The site on CheW, a chemotaxis protein from a Xanthomonadales bacterium, posed a problem of mixed chemistry. It offered a broad, greasy surface rich in leucine and proline, bordered by charged side chains and exposed backbone. A binder had to cover the hydrocarbon without stranding polar groups away from water.

The target sequence was: MESRDLRGLLMTVTNGRVLLPNASVAEVITFSEPERVSNAPEWLFGRIRWRGWRIPLISFSLLAGMALEERVEGARVAVVKALDDPLRLPYIGVLTQGFPRLTTVSPDILVPNLDFSGERPGVLINLMLRDDQVVIPDLEAIESALRDVFANAA

The starting binder, a three-helix protein of 70 residues, was: HEFYEGLTEEEFNEFLREAVEEDPGSFIDFLRELLPLFKERFKGQENDPKIKKLIEHLEDVIEKGDEDDQ

A model of the two together, with the target as the first chain:
């Protein structure tokens, strides 16, 4: 068995899917109205309360330029563990449509999309899973973008 | 699987916790598993600049993650 199937969570977002390892997602919760952040970009909806934290709530689809508008009716939030600065930004809420799917993918159907003509913000790898677009997010870039937004208050 | 329709939030998060216990791999571990798949997929095409850049980028990210494990 030279290669294993890849296991992860496949999150449905507007106009695409996001693939993350299971351990990157702490919890999936029901959407709640965020506290607005002044002068925030469209992809940052504000902050929500979760387990004693105030965490930013984002639309990956708006951030990555996959959508021009975002709908929150019936949405859920995937609470994603940050990579870079867990003391200052330990978690990020990411809008998702329903519950993510626990999935296993084989190498045969997981293909990088190298014909993607421009860099998208927040995208590390663009993939095809069968005929669906799947994105592995650039968590570091997303965290950096959030830090930039919050730093303008200084 | 396809059994997530009709689940409560508590039930889903219990499945998620169980899945994490069975596969606790980090984001870096996830990329480490991807790298050999891409190398096999693009075998014989290593001179393509886009493929070379992708492979080198993944290797760099993985190496940074390995340094953090010390």
């Amino acid at each position: 068995m030279e290669s294993r199937d890849l296991r992860g969570l496949l999150m449905t977002v507007t106009n695409g899917r996001v693939l993350l390892p299971n351990a990157s997602v702490a919890e999936v919760i029901t959407f709640s109205e965020p506290e607005r952040v002044s002068n925030a970009p469209e992809w940052l909806f504000g902050r929500i309360r979760w387990r004693g934290w105030r965490i930013p709530l984002i639309s990956f689809s708006l951030l990555a330029g996959m959508a021009l508008e975002e709908r929150v009716e019936g949405a859920r939030v995937a609470v994603v563990k940050a990579l870079d600065d867990p003391l200052r930004l330990p978690y990020i809420g990411v809008l998702t449509q329903g519950f993510p799917r626990l999935t296993t993918v084989s190498p045969d159907i997981l293909v990088p999309n190298l014909d993607f003509s421009g860099e998208r913000p927040g995208v590390l790898i663009n993939l095809m899973l069968r005929d669906d677009q799947v994105v592995i997010p650039d968590l570091e870039a997303i965290e950096s973008a959030l830090r930039d937004v919050f730093a303008n208050a200084a | 699987h396809e059994f997530y329709e009709g689940l409560t939030e508590e039930e889903f998060n219990e499945f998620l916790r169980e899945a994490v216990e069975e596969d606790p791999g980090s984001f870096i571990d996830f990329l480490r598993e991807l790298l050999p798949l891409f190398k096999e997929r693009f075998k014989g095409q290593e001179n393509d600049p886009k493929i070379k850049k992708l492979i080198e980028h993944l290797e760099d990210v993985i190496e940074k993650g390995d340094e953090d494990d010390q």

Its first helix lay against CheW's strand around Val28, while the other two covered the surface that included CheW's Leu6, Pro112 and Leu124. Every structure and outcome here was computed by a predictive model, and none was measured. Each mutant carried one or more swaps in the binder and was compared with the parent, the best design up to that point.

Glu22Lys left predicted binding unchanged. The glutamate in helix 1 had only grazed CheW's Arg7, and the lysine found no lasting partner. Reversing a charge so loosely engaged apparently cost little.

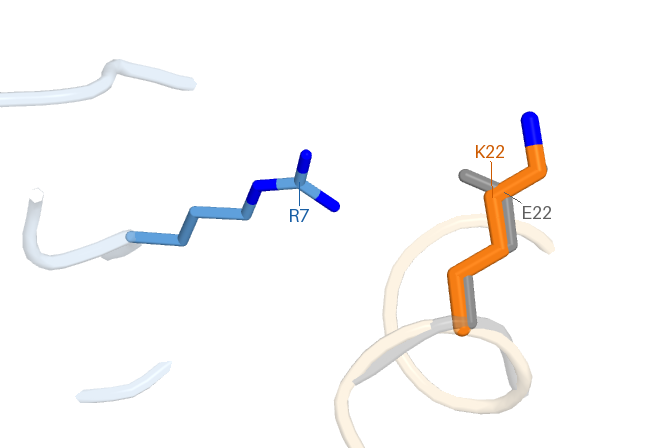
Glu22Lys beside CheW's Arg7, with the old side chain gray, the new one orange and target residues blue. The close-ups each come from a single predicted structure, whose polar contacts are dashed; the description keeps to bonds found in a majority of the models.

Phe12Val ranked worse. The ring in helix 1 had rested against CheW's Val28, Phe99 and Pro100, whereas valine reached only Phe99. The binder's Glu9 also lost its hydrogen bond to the backbone of CheW's Thr30, suggesting that the smaller side chain loosened its surroundings.

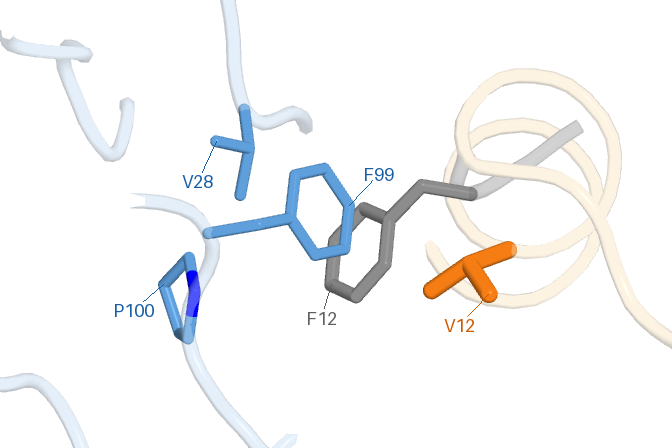
Phe12Val with CheW's Val28, Phe99 and Pro100.

Phe12Tyr improved predicted binding. Tyrosine kept the ring's packing and added a hydrogen bond to the backbone of CheW's Pro100, while the binder's Tyr4 gained one to the backbone of CheW's Leu102. A hydroxyl on an aromatic ring probably suited this meeting of hydrocarbon and exposed backbone. This mutant became the parent.

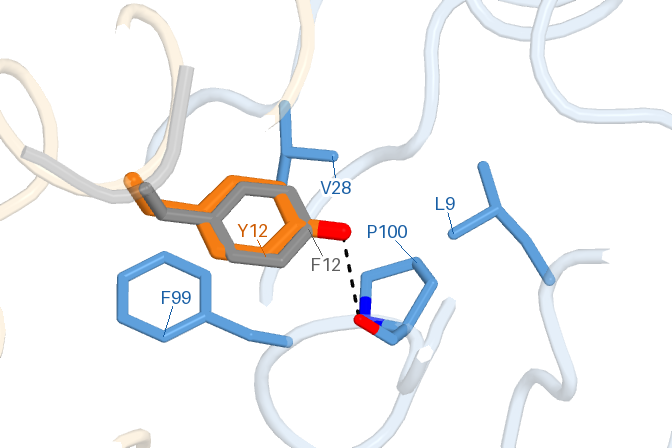
Phe12Tyr with CheW's Leu9, Val28, Phe99 and Pro100.

Leu31Glu ranked far worse. Both side chains lay against CheW's Leu124 from helix 2, but glutamate brought a charge to that greasy surface. Stripping water from the carboxylate probably cost more than new polar contacts elsewhere could repay.

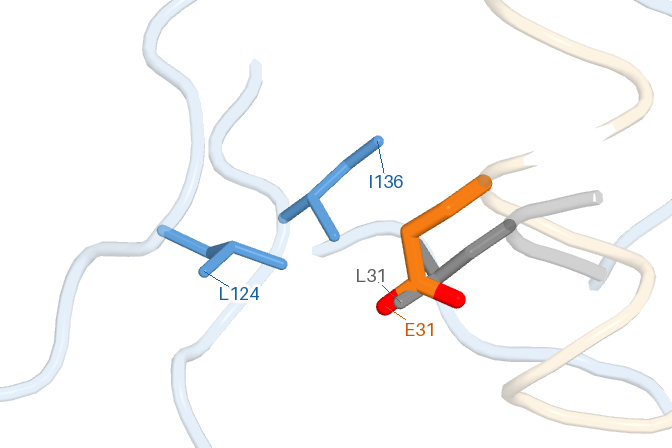
Leu31Glu near CheW's Leu124 and Ile136.

Ser26Phe was expected to hurt. The loop serine had only brushed CheW's Pro21, while phenylalanine pressed against Pro21, Ala23, Ser24, Lys81 and Leu83. Yet the binder's Tyr4 lost its hydrogen bond and Glu9 left CheW's Ile29, so the ring may have made room by displacing helix 1.

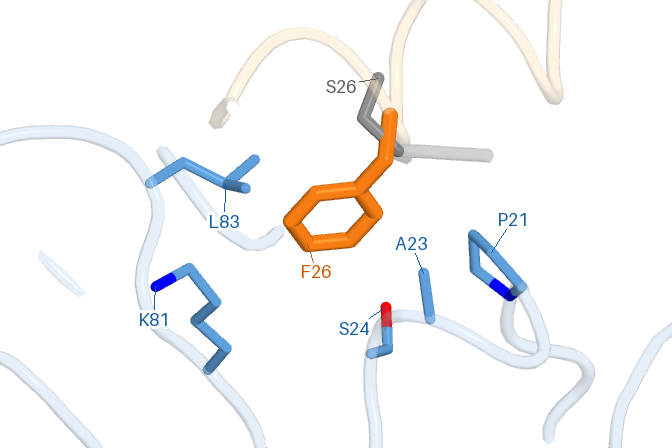
Ser26Phe among CheW's Pro21, Ala23, Ser24, Lys81 and Leu83.

Phe15Gln ranked about level with the parent. The ring in helix 1 had leaned on CheW's Leu102, which glutamine scarcely reached. The binder's Ala19 picked up contact with that leucine, perhaps making the ring dispensable.

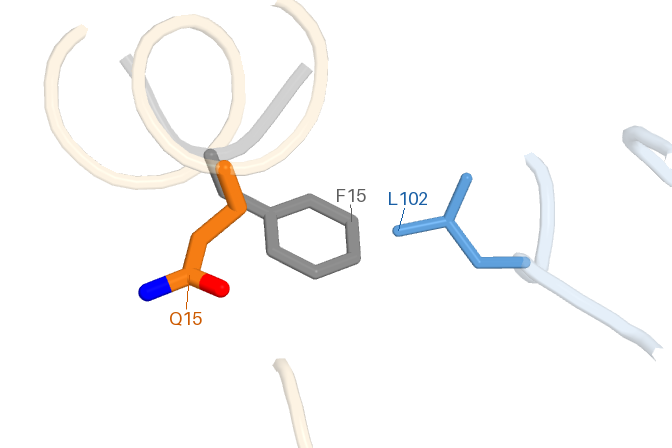
Phe15Gln beside CheW's Leu102.

Tyr4His, Phe15Tyr and Ala19Val together reduced predicted binding. In the opening loop, histidine stayed against CheW's Arg101 but lacked the hydrogen bond to Leu102. Tyr15 hardly met that leucine, and Val19 packed against CheW's Asn22 in place of a backbone hydrogen bond. Either lost bond could have mattered, but the swaps were not separated.

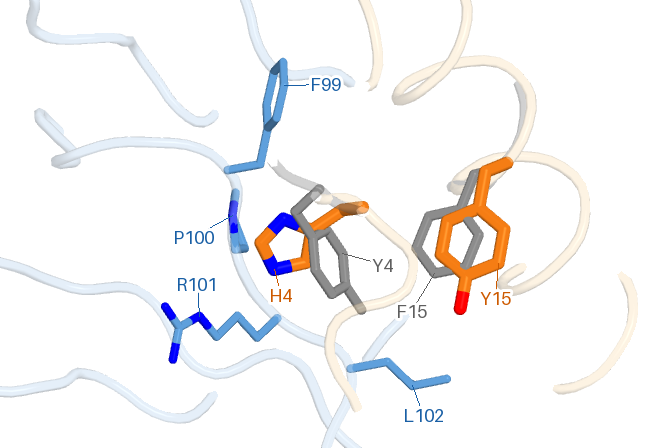
Tyr4His and Phe15Tyr near CheW's Phe99, Pro100, Arg101 and Leu102.

Tyr12Phe, Gly25Asp and Leu37Ile ranked far worse as a group. Phe12 lay against CheW's Leu9 and Phe99, giving up Val28 and the hydrogen bond to Pro100. Asp25 lost the loop glycine's faint contacts, and Ile37 in helix 2 kept CheW's Pro107 but released Ser3 and Leu6. Removing the hydroxyl undid an earlier gain, though it need not have explained the whole drop.

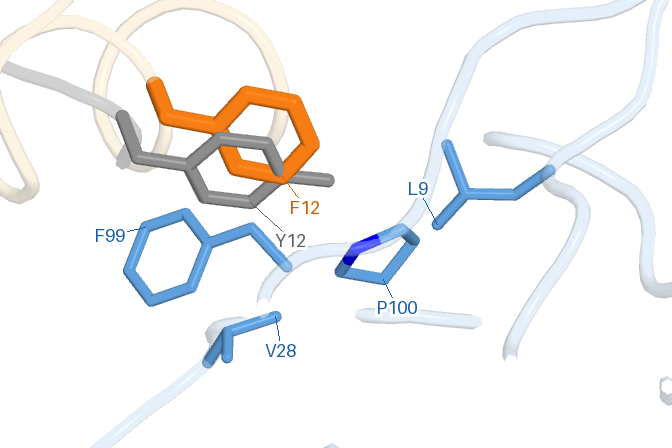
Tyr12Phe with CheW's Leu9, Val28, Phe99 and Pro100.

With Val20Phe, predicted binding fell sharply. Valine in helix 1 had fitted against CheW's Asn22 and Ala23, whereas the ring left Asn22 and extended to Ser24, Ala26 and Lys81. The binder's Glu9 lost its hold on CheW's Ile29 and the Thr30 backbone, as though the added bulk had levered the helix aside.

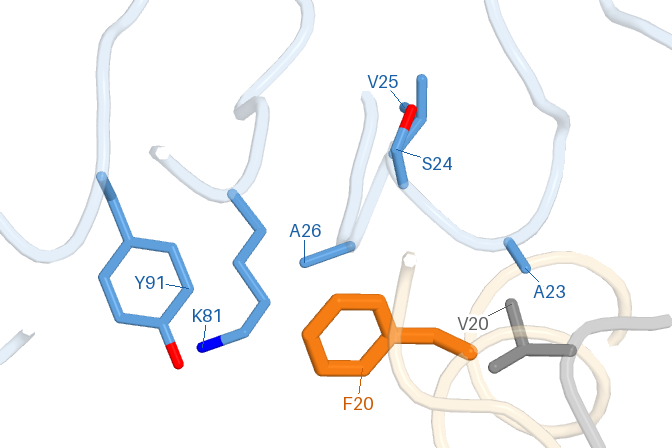
Val20Phe near CheW's Ala23, Ser24, Ala26 and Lys81, with the old binder laid onto the new pose.

Ser26Asn, Phe38Met and Leu54Met made no clear difference to the ranking. Asn26, like serine, merely skimmed CheW's Pro21. Met38 in helix 2 gave up CheW's Leu110, but both it and Met54 in helix 3 stayed on Ile125. Flexible, nonpolar methionine seemed an adequate substitute there.

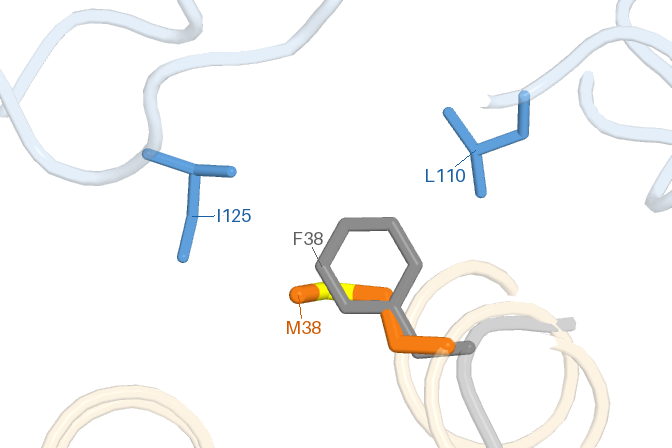
Phe38Met with CheW's Leu110 and Ile125.

Leu34Val was expected neither to help nor to hurt. The shorter side chain in helix 2 still reached CheW's Leu6, and the binder's Phe30 traded CheW's Leu20 for Ile136. The packing appeared able to adjust to a modest trim.

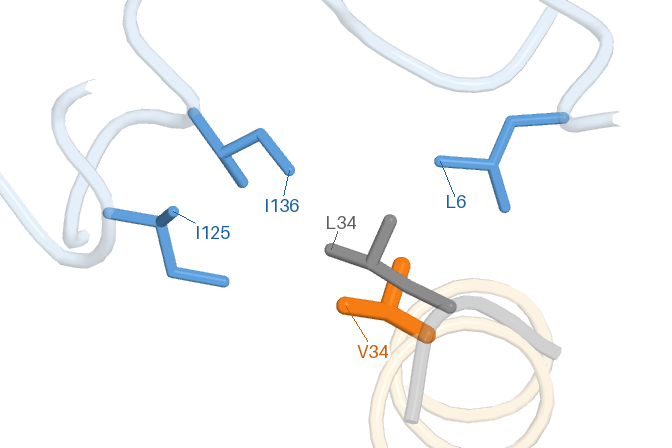
Leu34Val near CheW's Leu6, Ile125 and Ile136.

Leu37Ile, Glu40Asn and Arg41Phe, all in helix 2, left the ranking much as it was. Ile37 retained only CheW's Pro107, and Asn40 lost glutamate's hydrogen bond to CheW's Ser3. Phe41 exchanged arginine's hydrogen bonds to the backbone of CheW's Pro107 and Leu110 for packing against Val111 and Pro112. New nonpolar contact may have offset the polar losses.

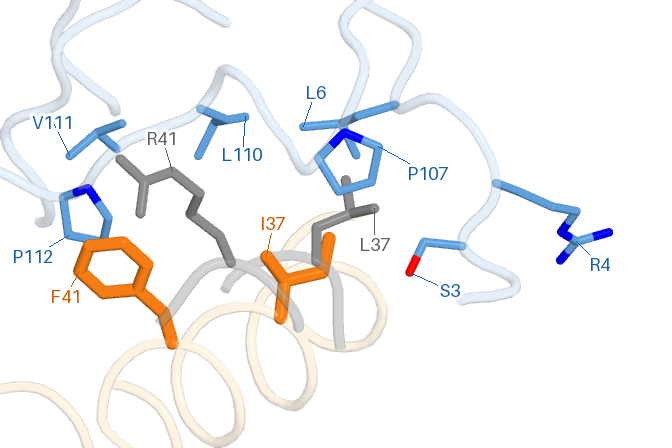
Leu37Ile and Arg41Phe near CheW's Leu6, Pro107, Leu110, Val111 and Pro112.

Asn13Pro, Phe15Tyr and Phe30Asn were expected to hurt badly. The model could not place this mutant reliably, so its contacts were unknown. In the parent, Asn13 had hydrogen-bonded to the backbone of CheW's Val28, and Phe30 had covered CheW's Leu6, Leu19, Leu20 and Pro21. A helix-breaking proline and a polar amide on that greasy patch were both plausible causes.

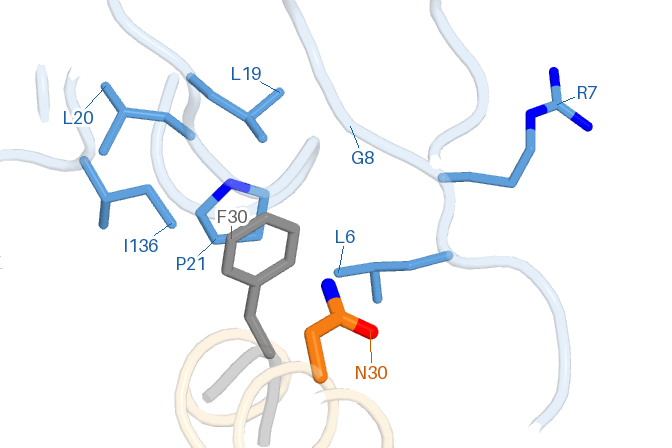
Phe30Asn near CheW's Leu6, Leu19, Leu20 and Pro21, with the mutant laid onto the parent's pose.

After Thr8Ile, Phe15Tyr and Pro36Glu, predicted binding was essentially unchanged. Ile8, in the opening loop, made firmer contact with CheW's Phe99, and Tyr15 kept CheW's Leu102. Position 36 in helix 2 stayed at the fringe, grazing CheW's Arg4 instead of Ser3. Tyr15 was thus tolerated here, making it a weaker suspect in the earlier losses.

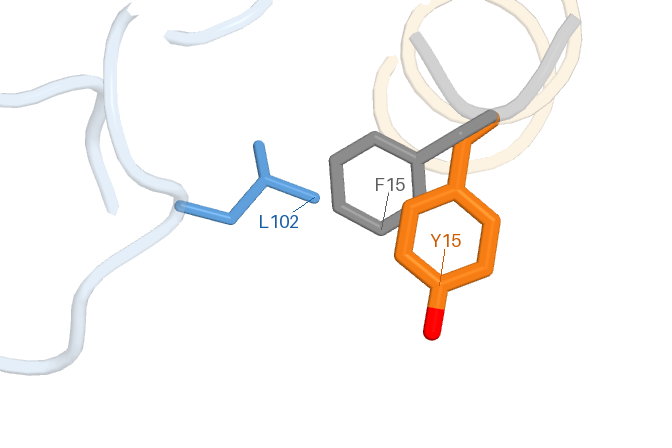
Phe15Tyr beside CheW's Leu102.

Asn13Leu ranked far worse. Leucine could rest against CheW's Val28 but could not replace the amide's hydrogen bond to its backbone, and the binder's Tyr12 lost contact with that valine too. The asparagine had probably fixed helix 1 in register along the strand.

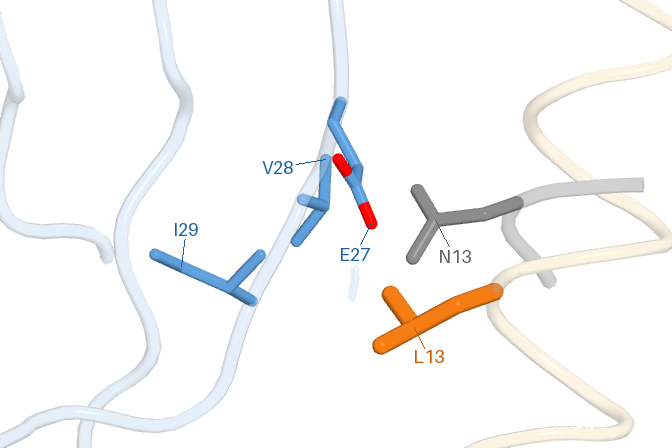
Asn13Leu with CheW's Glu27, Val28 and Ile29.

Phe30Asp reduced predicted binding. From helix 2, aspartate reached only CheW's Leu6, abandoning Leu19, Leu20 and Pro21. A short, charged side chain was presumably poor cover for this hydrocarbon, consistent with the loss in the mutant carrying Asn30.

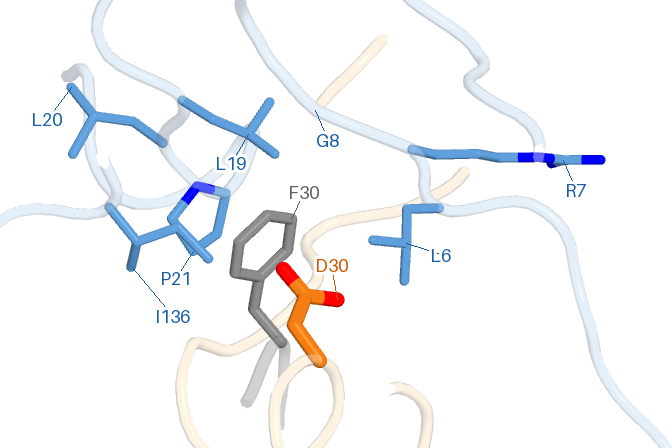
Phe30Asp near CheW's Leu6, Leu19, Leu20 and Pro21.

Val20Ala, Leu37Ile and His57Leu ranked far below the parent. Ala20 shifted from CheW's Asn22 toward Ala26 and made a backbone hydrogen bond to Lys81. Ile37 kept CheW's Leu6 and Pro107, and Leu57 in helix 3 stayed on Leu124. The binder's Tyr4 and Glu9 lost contacts, hinting that helix 1 had slipped, but no single swap could be blamed.

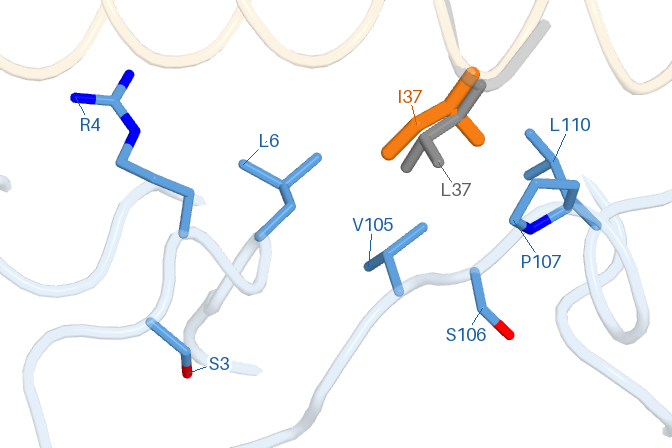
Leu37Ile near CheW's Ser3, Leu6, Pro107 and Leu110.

Phe42Tyr, Lys64Arg and Asp68Arg together improved predicted binding. Tyr42 in helix 2 kept CheW's Pro112 and also reached Leu114. In helix 3, Lys64 had only approached CheW's Glu140, and Asp68 had lacked a stable partner. Both arginines formed salt bridges with that glutamate, and Arg68 also lay against CheW's Leu83. Better charge pairing and wider packing were both plausible contributors, though neither was isolated. All three swaps were kept.

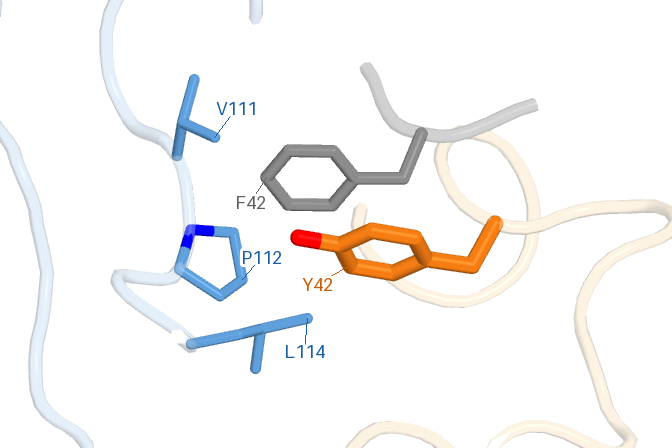
Phe42Tyr with CheW's Val111, Pro112 and Leu114.

The best design overall combined Phe12Tyr, Phe42Tyr, Lys64Arg and Asp68Arg. It ranked far better than the start and had a confidently predicted interface.

Its sequence was: HEFYEGLTEEEYNEFLREAVEEDPGSFIDFLRELLPLFKERYKGQENDPKIKKLIEHLEDVIERGDERDQ

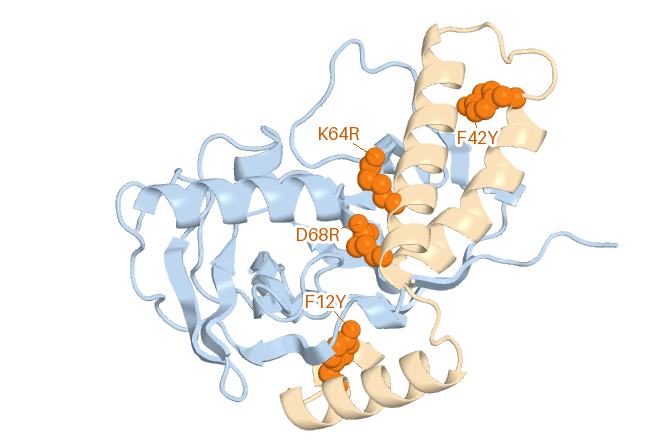
The final complex, with CheW pale blue, the binder pale orange and side chains that differ from the start as orange spheres.

The predictions favored a binder whose first helix met CheW's exposed backbone precisely: tyrosine at position 12 to pack and bond to CheW's Pro100, asparagine at 13 to bond to CheW's Val28, and a compact valine at 20. In helix 2 they favored an aromatic ring at 30 and a nonpolar side chain at 31. The binder's Phe27 also covered a broad greasy patch, though it was never swapped. Arginines at 64 and 68, facing CheW's Glu140, were favored as a set with Tyr42, while binder positions 15, 22 and 34 tolerated the single swaps tried.

The changes to avoid, by these predictions, were negative charge at 30 or 31, a small side chain at 12, loss of the amide at 13, and a bulky ring at 20 or 26, where added local contact came with a poorer fit along helix 1.